Interviewer: The target is an HTH domain-containing protein from Bacillus haynesii: MKGALQMTLDQRCIVILKKVIHTSSYVSLDELMEEFEFSQRTVYYDVEKINHWLQNQQLEELNYVRSAGFYLSQNSRPQINNKLYSLTS

The starting nanobody, numbered sequentially along its chain, is: QVQLQESGGGLVQPGGSLRLSCSASGSPEEILRAGWYRQALGKQRELVANIFIVGGAYYIDSVKGRFTISRDNAKNMVYLQMNSLKPEDTAVYFCNAVYLSRGPDGEMVQYWGQGTQVTVSS

A model of the two together, with the target as the first chain:
Amino acid sequence: MKGALQMTLDQRCIVILKKVIHTSSYVSLDELMEEFEFSQRTVYYDVEKINHWLQNQQLEELNYVRSAGFYLSQNSRPQINNKLYSLTS
Amino acid sequence: QVQLQESGGGLVQPGGSLRLSCSASGSPEEILRAGWYRQALGKQRELVANIFIVGGAYYIDSVKGRFTISRDNAKNMVYLQMNSLKPEDTAVYFCNAVYLSRGPDGEMVQYWGQGTQVTVSS
């Protein structure tokens, strides 16, 4: 199938991104580590994978504030969520 | 303590080519992303290209097909090959890198180079 060149996200990235989309405030690094049992390095690597995927969709990247965590603007969340649905089955 | 140094800028005629290089010095941790931004006189800095740890690259539409970003991990180098240059490519080009610092409280840290001038003029 020659047309399957679309970028994908792995399951860790999907759960992180869904958590940020469905949280009205910031999602802290500690929250992600505790909820999903990920190491700190795993979260940072997965965030960069997410940002690569977002950038290639011309969508807002995850915002990071050291004292608060990760955040997406309210305006971007529906667009990102729609793209996520098109990946997941 | 990572320091980024750009080189390879200069004056070139339209249609010409330049290759920008960015070297990292100091005690670099693990690179998560590296890239190039540019700032034309009187304008805001804009992304040109990124290369991510997963090996994927992204280009803005105005440079796609003309510019190529690459990295050489063994040499701690990032390159921007710029072909078919146009006057609107005239800008100061900045290298940017995102590192994961080491230690129990390691975090993502962003570094910028000083910039290198690219001028495309007849």
């Amino acid at each position: 199938m020659k047309g399957a060149l679309q970028m994908t996200l792995d399951q860790r990235c999907i759960v992180i991104l869904k958590k940020v989309i469905h949280t009205s405030s910031y999602v802290s690094l500690d929250e992600l580590m505790e909820e999903f049992e990920f190491s700190q390095r795993t979260v940072y690597y997965d965030v960069e994978k997410i940002n690569h995927w977002l950038q290639n969709q011309q969508l807002e990247e995850l915002n990071y504030v050291r004292s608060a965590g990760f955040y997406l603007s309210q305006n971007s969340r529906p667009q990102i969520n729609n793209k996520l649905y098109s990946l997941t089955s | 303590q990572v320091q980024l140094q750009e080189s390879g800028g200069g004056l070139v005629q339209p249609g010409g080519s330049l290759r920008l290089s960015c070297s990292a010095s100091g005690s670099p941790e693990e690179i998560l992303r590296a890239g190039w931004y540019r700032q034309a006189l009187g304008k805001q800095r804009e992304l040109v290209a990124n290369i991510f740890i997963v090996g994927g690259a992204y280009y803005i539409d105005s440079v796609k097909g003309r510019f190529t970003i690459s990295r050489d991990n063994a040499k701690n180098m990032v390159y921007l090959q710029m072909n078919s240059l146009k006057p609107e490519d005239t800008a100061v080009y900045f290298c940017n890198a995102v590192y994961l610092s080491r230690g129990p409280d390691g975090e993502m840290v962003q570094y910028w180079g000083q910039g290198t001038q690219v001028t495309v003029s007849s």

Designer: Every structure and binding outcome here comes from computation, not measurement.

Interviewer: What's the predicted binding verdict on I53A, in the binder's CDR2?

Designer: Indifferent: no real change. The isoleucine rests against the target's Y45, while alanine only grazes it, so that contact seems dispensable. The starting design remains the parent.

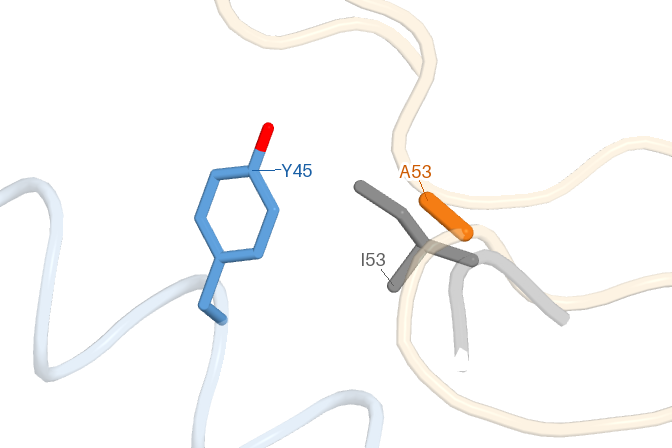
I53A beside target Y45, with the old side chain gray, the new one orange and target residues blue. Here and below, any dashes link polar atoms that lie close in one sampled model; the text counts only contacts that most of the models share.

Interviewer: How would you rate G106S, in CDR3?

Designer: Most likely beneficial, by the prediction. Glycine offers only a backbone hydrogen bond to the target's Q40. Serine hydrogen-bonds to Q40 and adds a backbone bond to target Y44. That extra anchoring may outweigh the lost packing of binder L100 on target R41. This variant becomes the parent.

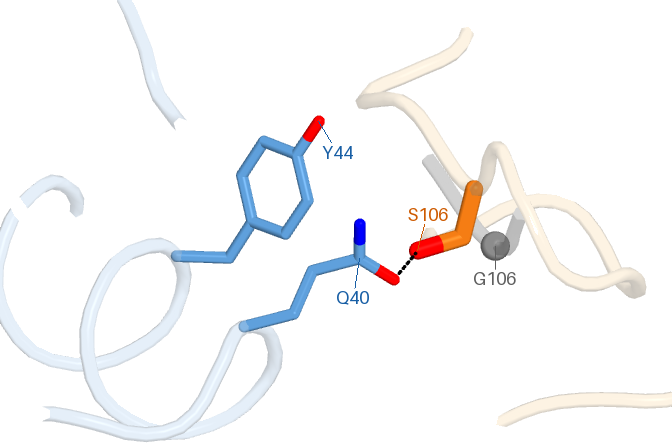
G106S with target Q40 and Y44.

Interviewer: Is R33I, in CDR1, predicted to bind more strongly than the parent?

Designer: No, far more weakly. The arginine forms salt bridges with the target's E48 and E61, and with isoleucine no reliable binding pose emerges. Presumably those two acidic groups need a positive partner.

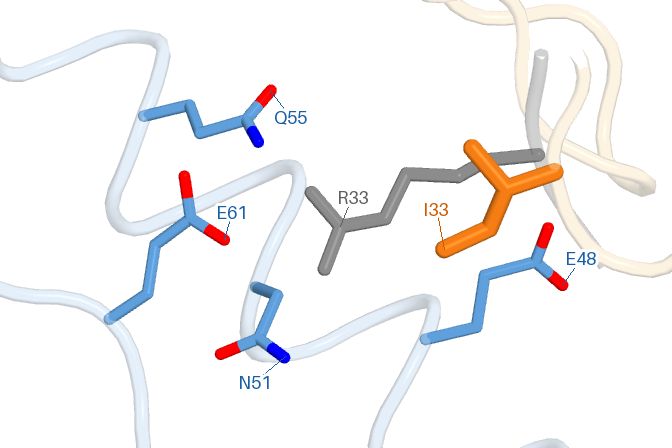
R33I with target E48, N51, Q55 and E61.

Interviewer: Would you expect N50F, in CDR2, to bind less well than the parent?

Designer: Yes, much weaker binding is predicted. The asparagine hydrogen-bonds to the target's Q55, whereas the variant cannot be placed with confidence. A phenyl ring can't make that bond and may also be too bulky.

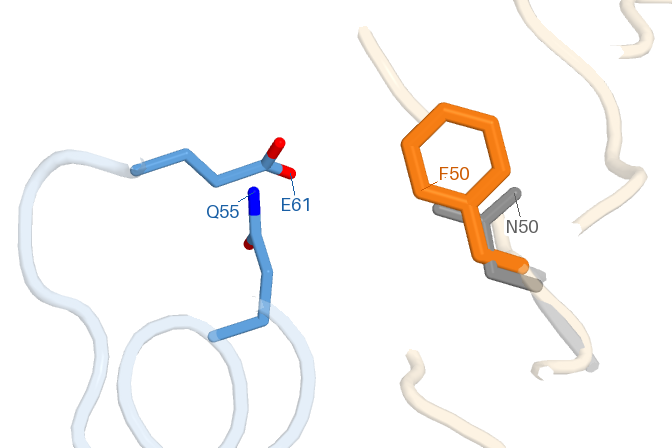
N50F with target Q55 and E61.

Interviewer: What's the verdict on N50H together with Y58Q, both in CDR2?

Designer: Very unfavorable: much weaker predicted binding. In the parent, N50 bonds to target Q55, and Y58 lies against target Q55 and N56. Both replacements are polar, yet no convincing complex forms in the model. Either mutation could be responsible.

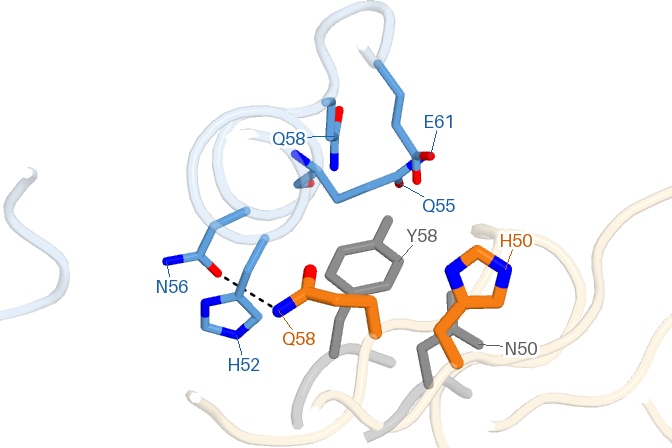
N50H and Y58Q with target H52, Q55, N56, Q58 and E61.

Interviewer: Rate Y58F as a change to the binder.

Designer: Most likely neutral for predicted binding. Phenylalanine covers the target's Q55 and N56 just as tyrosine does, so the hydroxyl appears to add little. The parent stands.

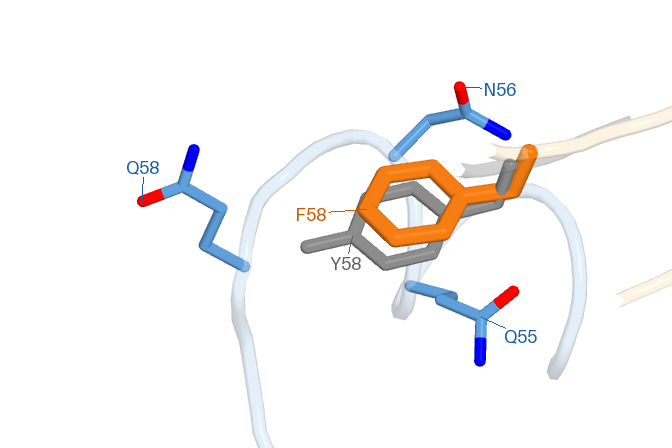
Y58F with target Q55, N56 and Q58.

Interviewer: Is F52Y, also in CDR2, predicted to give a stronger binder?

Designer: No, a weaker one in the prediction. Phenylalanine sits against the target's N51, H52 and Q55. Tyrosine keeps the first two and hydrogen-bonds to target E61, but leaves Q55. Binder L100 regains target R41, while binder N50 and S106 lose hydrogen bonds to target Q55 and Q40. Accommodating the hydroxyl may shift the whole interface.

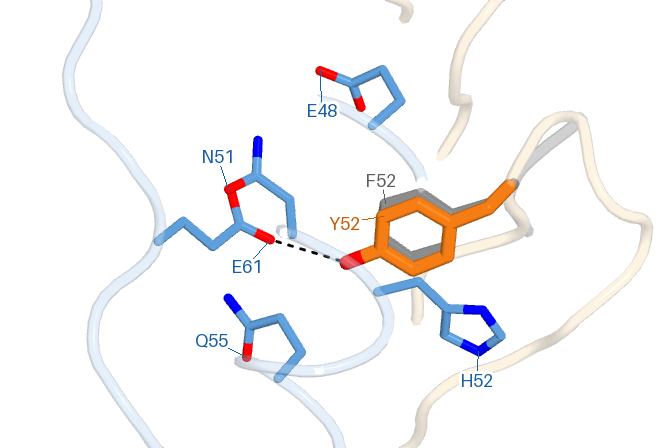
F52Y with target E48, N51, H52, Q55 and E61.

Interviewer: Should we expect L32N, in CDR1, to bind less well?

Designer: Yes, far weaker binding is expected. Leucine nestles against the target's Y45 and E48, and asparagine leaves the model without a dependable pose. A polar amide is probably a poor substitute for hydrocarbon beside that aromatic ring.

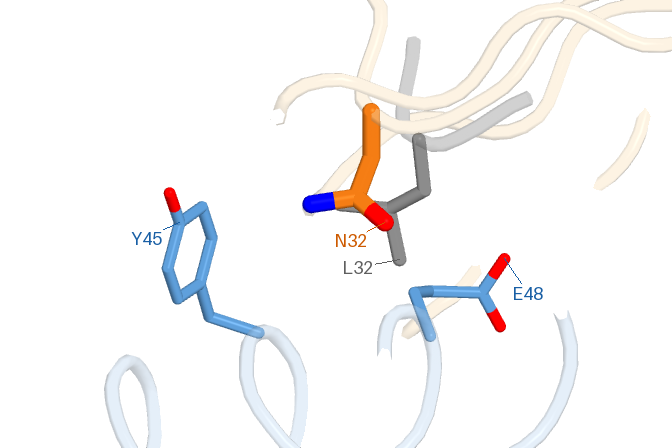
L32N with target Y45 and E48.

Interviewer: And the verdict on G55S, in CDR2?

Designer: Very favorable: much stronger predicted binding. Glycine hardly reaches the target's H52, but serine both packs against it and hydrogen-bonds to it. Binder A57 adds a backbone bond to the same histidine, and binder F52 gains contact with target E48. A small hydroxyl seems to seat the whole loop better. This is the new parent.

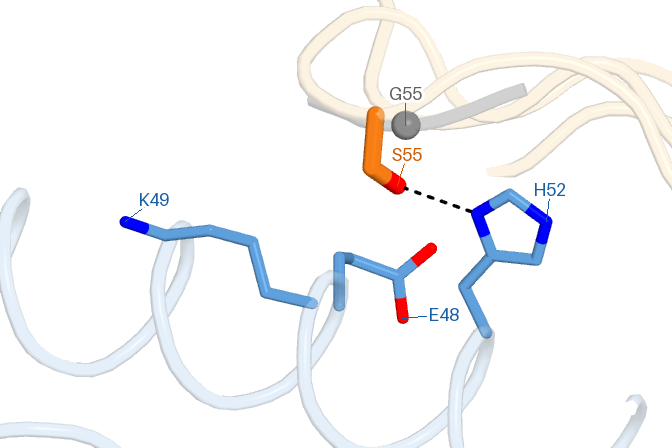
G55S with target E48, K49 and H52.

Interviewer: How does D105L, in CDR3, rate?

Designer: Most likely neutral, as modelled. Aspartate only brushes the target's Q40 and R66, and leucine only brushes Q40. With so little contact, the charge apparently matters little, and the parent is unchanged.

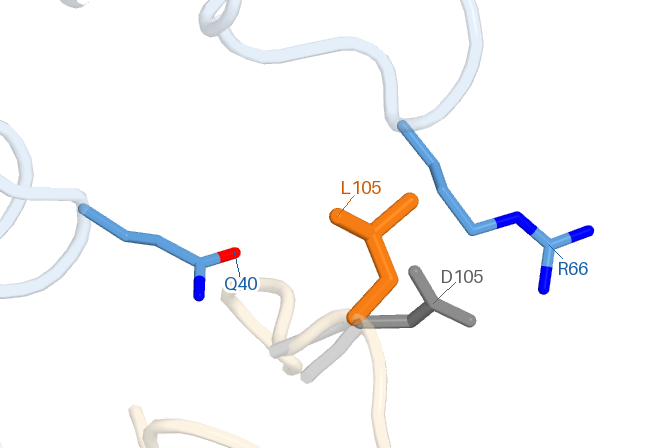
D105L with target Q40 and R66.

Interviewer: Is the variant with S55G in CDR2 and E107D in CDR3 predicted to be stronger than the parent?

Designer: No, it is predicted to be far weaker. Glycine gives up serine's hold on the target's H52, and the accompanying contacts from binder A57 and F52 go too. Aspartate keeps glutamate's salt bridge to target R66 and adds packing and a hydrogen bond with target Y64. Undoing G55S probably explains the drop, though E107D's own effect isn't isolated.

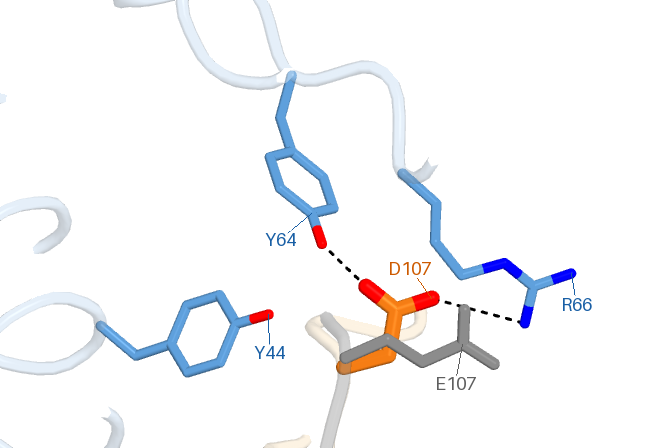
E107D with target Y44, Y64 and R66.

Interviewer: Would you expect L32F to bind less well than the parent?

Designer: Yes, much weaker binding is predicted. The ring keeps leucine's contacts with the target's Y45 and E48 and also reaches Y44, while binder E29 and L100 pick up target R41. But in CDR3, S106 loses its backbone bond to target Y44, and M108 comes away from target Y64. The larger side chain may push that loop out of place.

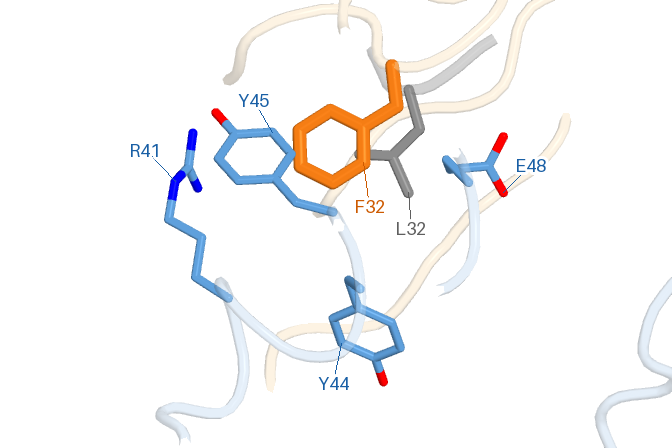
L32F with target R41, Y44, Y45 and E48.

Interviewer: What's the binding verdict on F52I?

Designer: Very unfavorable: predicted binding is far weaker. In this parent, phenylalanine spans the target's E48, N51, H52 and Q55, and with isoleucine the model finds no trustworthy arrangement. Hydrophobicity alone seems insufficient without the broad, flat ring.

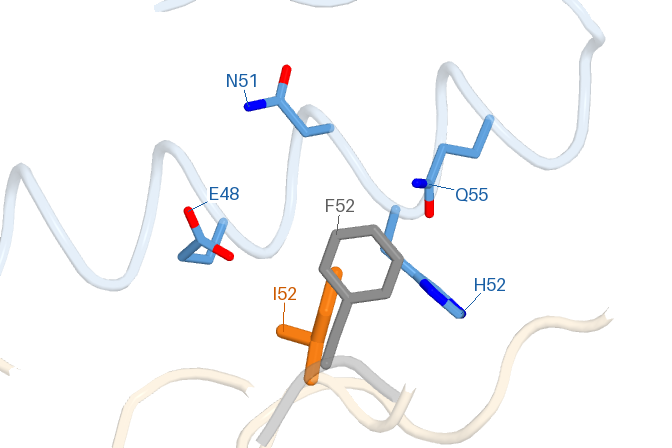
F52I with target E48, N51, H52 and Q55.

Interviewer: Rate N50L combined with S55L.

Designer: Most likely very harmful to predicted binding. The parent's N50 and S55 hydrogen-bond to the target's Q55 and H52, respectively. Leucine can make neither side-chain bond, and the pose becomes uncertain. The blame can't be divided between the two mutations.

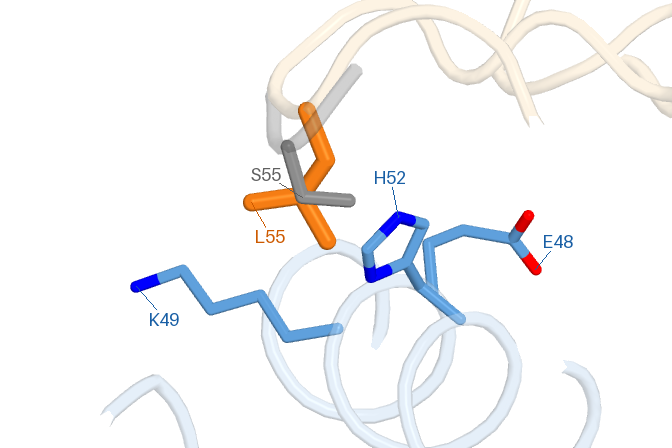
S55L with target E48, K49 and H52.

Interviewer: Is F52Y predicted to be stronger than the parent now that the binder carries S55?

Designer: No, it is again predicted to be weaker. Tyrosine bonds to the target's E61 and stays on N51 and H52, but lacks phenylalanine's packing on E48 and Q55. In both backgrounds, the new hydrogen bond seems not to repay the poorer fit.

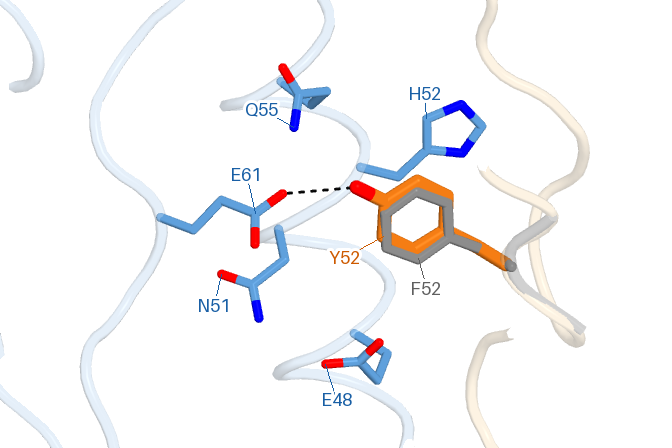
F52Y with target E48, N51, H52, Q55 and E61.

Interviewer: Would you expect Y58N together with E107F to bind less well?

Designer: No, better binding is expected. Where tyrosine only packs on the target's Q55 and N56, asparagine hydrogen-bonds to both and packs on H52 and N56. The binder's framework residue L47 also meets target Q55. At 107, phenylalanine gives up the salt bridge but still lies against target R66, as aromatic rings often do with arginine. Neither mutation can take the credit alone, and both pass into the new parent.

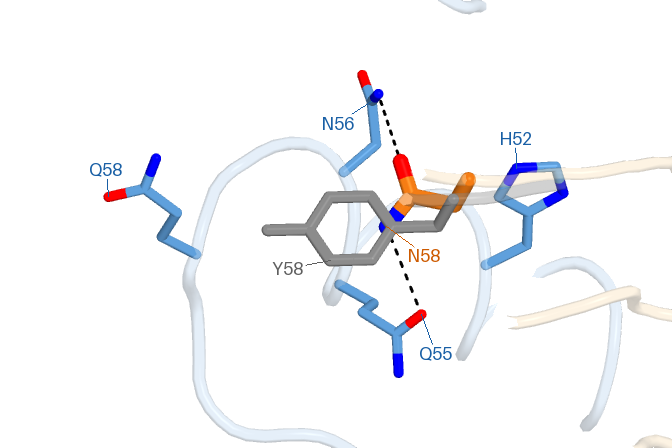
Y58N with target H52, Q55, N56 and Q58.

Interviewer: What's the verdict on S55N?

Designer: Unfavorable: weaker predicted binding. Asparagine still touches the target's H52 but loses serine's hydrogen bond. Binder N50, V54 and N58 gain contacts with target Q55, E48 and the H52 backbone, respectively, without making up the difference. Serine's short hydroxyl probably has the better geometry for that histidine.

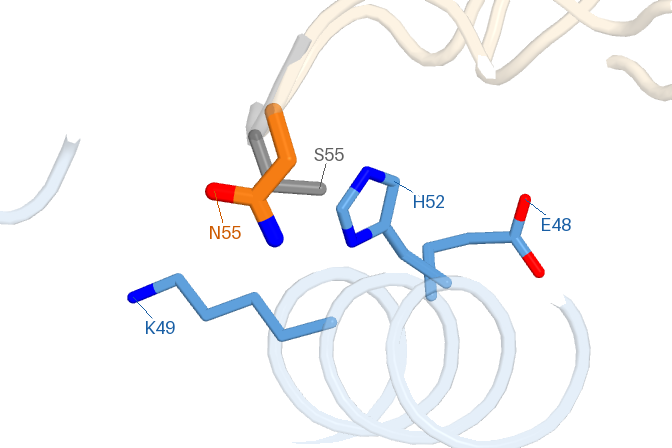
S55N with target E48, K49 and H52.

Interviewer: How would you rate N58L?

Designer: Most likely neutral in the prediction. Leucine drops asparagine's hydrogen bonds to the target's Q55 and N56, but packs on both and on H52. Close packing can apparently stand in for those bonds. The parent keeps N58.

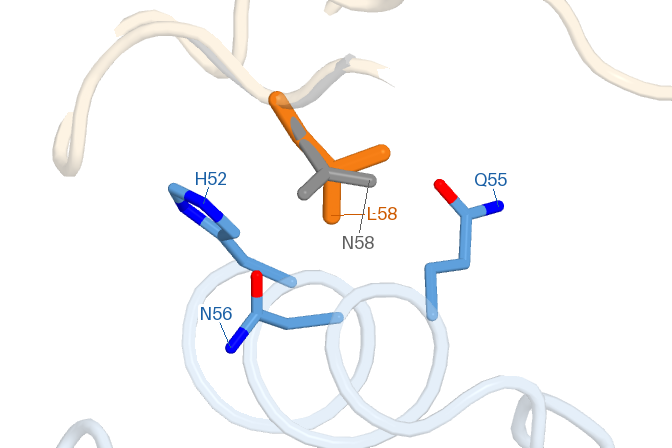
N58L with target H52, Q55 and N56.

Interviewer: Which design is best overall?

Designer: The one carrying G55S, Y58N, G106S and E107F, which has a confidently modelled interface and is predicted to bind far better than the start: QVQLQESGGGLVQPGGSLRLSCSASGSPEEILRAGWYRQALGKQRELVANIFIVSGANYIDSVKGRFTISRDNAKNMVYLQMNSLKPEDTAVYFCNAVYLSRGPDSFMVQYWGQGTQVTVSS

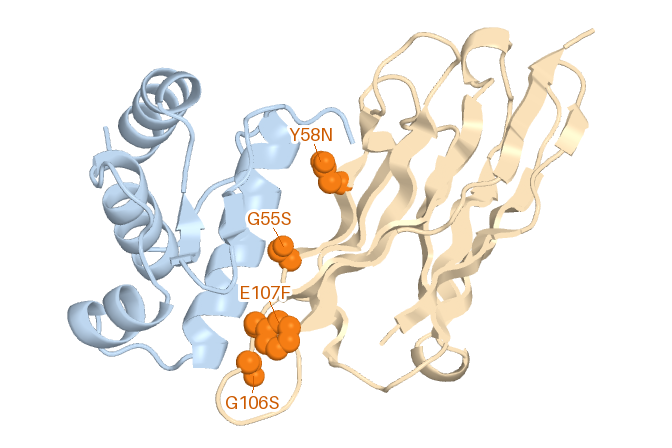
The final complex, with the target pale blue, the binder pale orange and side chains that differ from the start as orange spheres.

Interviewer: What does this target want from a binder?

Designer: The predictions favor a close fit along the target helix running from Q40 to N56. In the binder's CDR1, that means arginine at 33 for target E48 and E61, and a medium-sized hydrophobic side chain, leucine, at 32 against target Y45. In CDR2, they favor asparagine at 50 for target Q55, phenylalanine at 52 across the helix face, and serine at 55 bonding to target H52. In CDR3, serine at 106 anchors the loop to target Q40 and Y44.

Binder positions 53 and 105 look tolerant. Position 58 accepts polar or nonpolar side chains that stay against target Q55 and N56, and 107 can meet target R66 with either an acid or an aromatic ring.

The predictions argue against removing the binder's charge at 33, putting an amide or a ring at 32, placing a bulky hydrophobe at 50, or replacing F52 or S55, even with similar residues. Added contacts are a poor guide when they come at the cost of these anchors.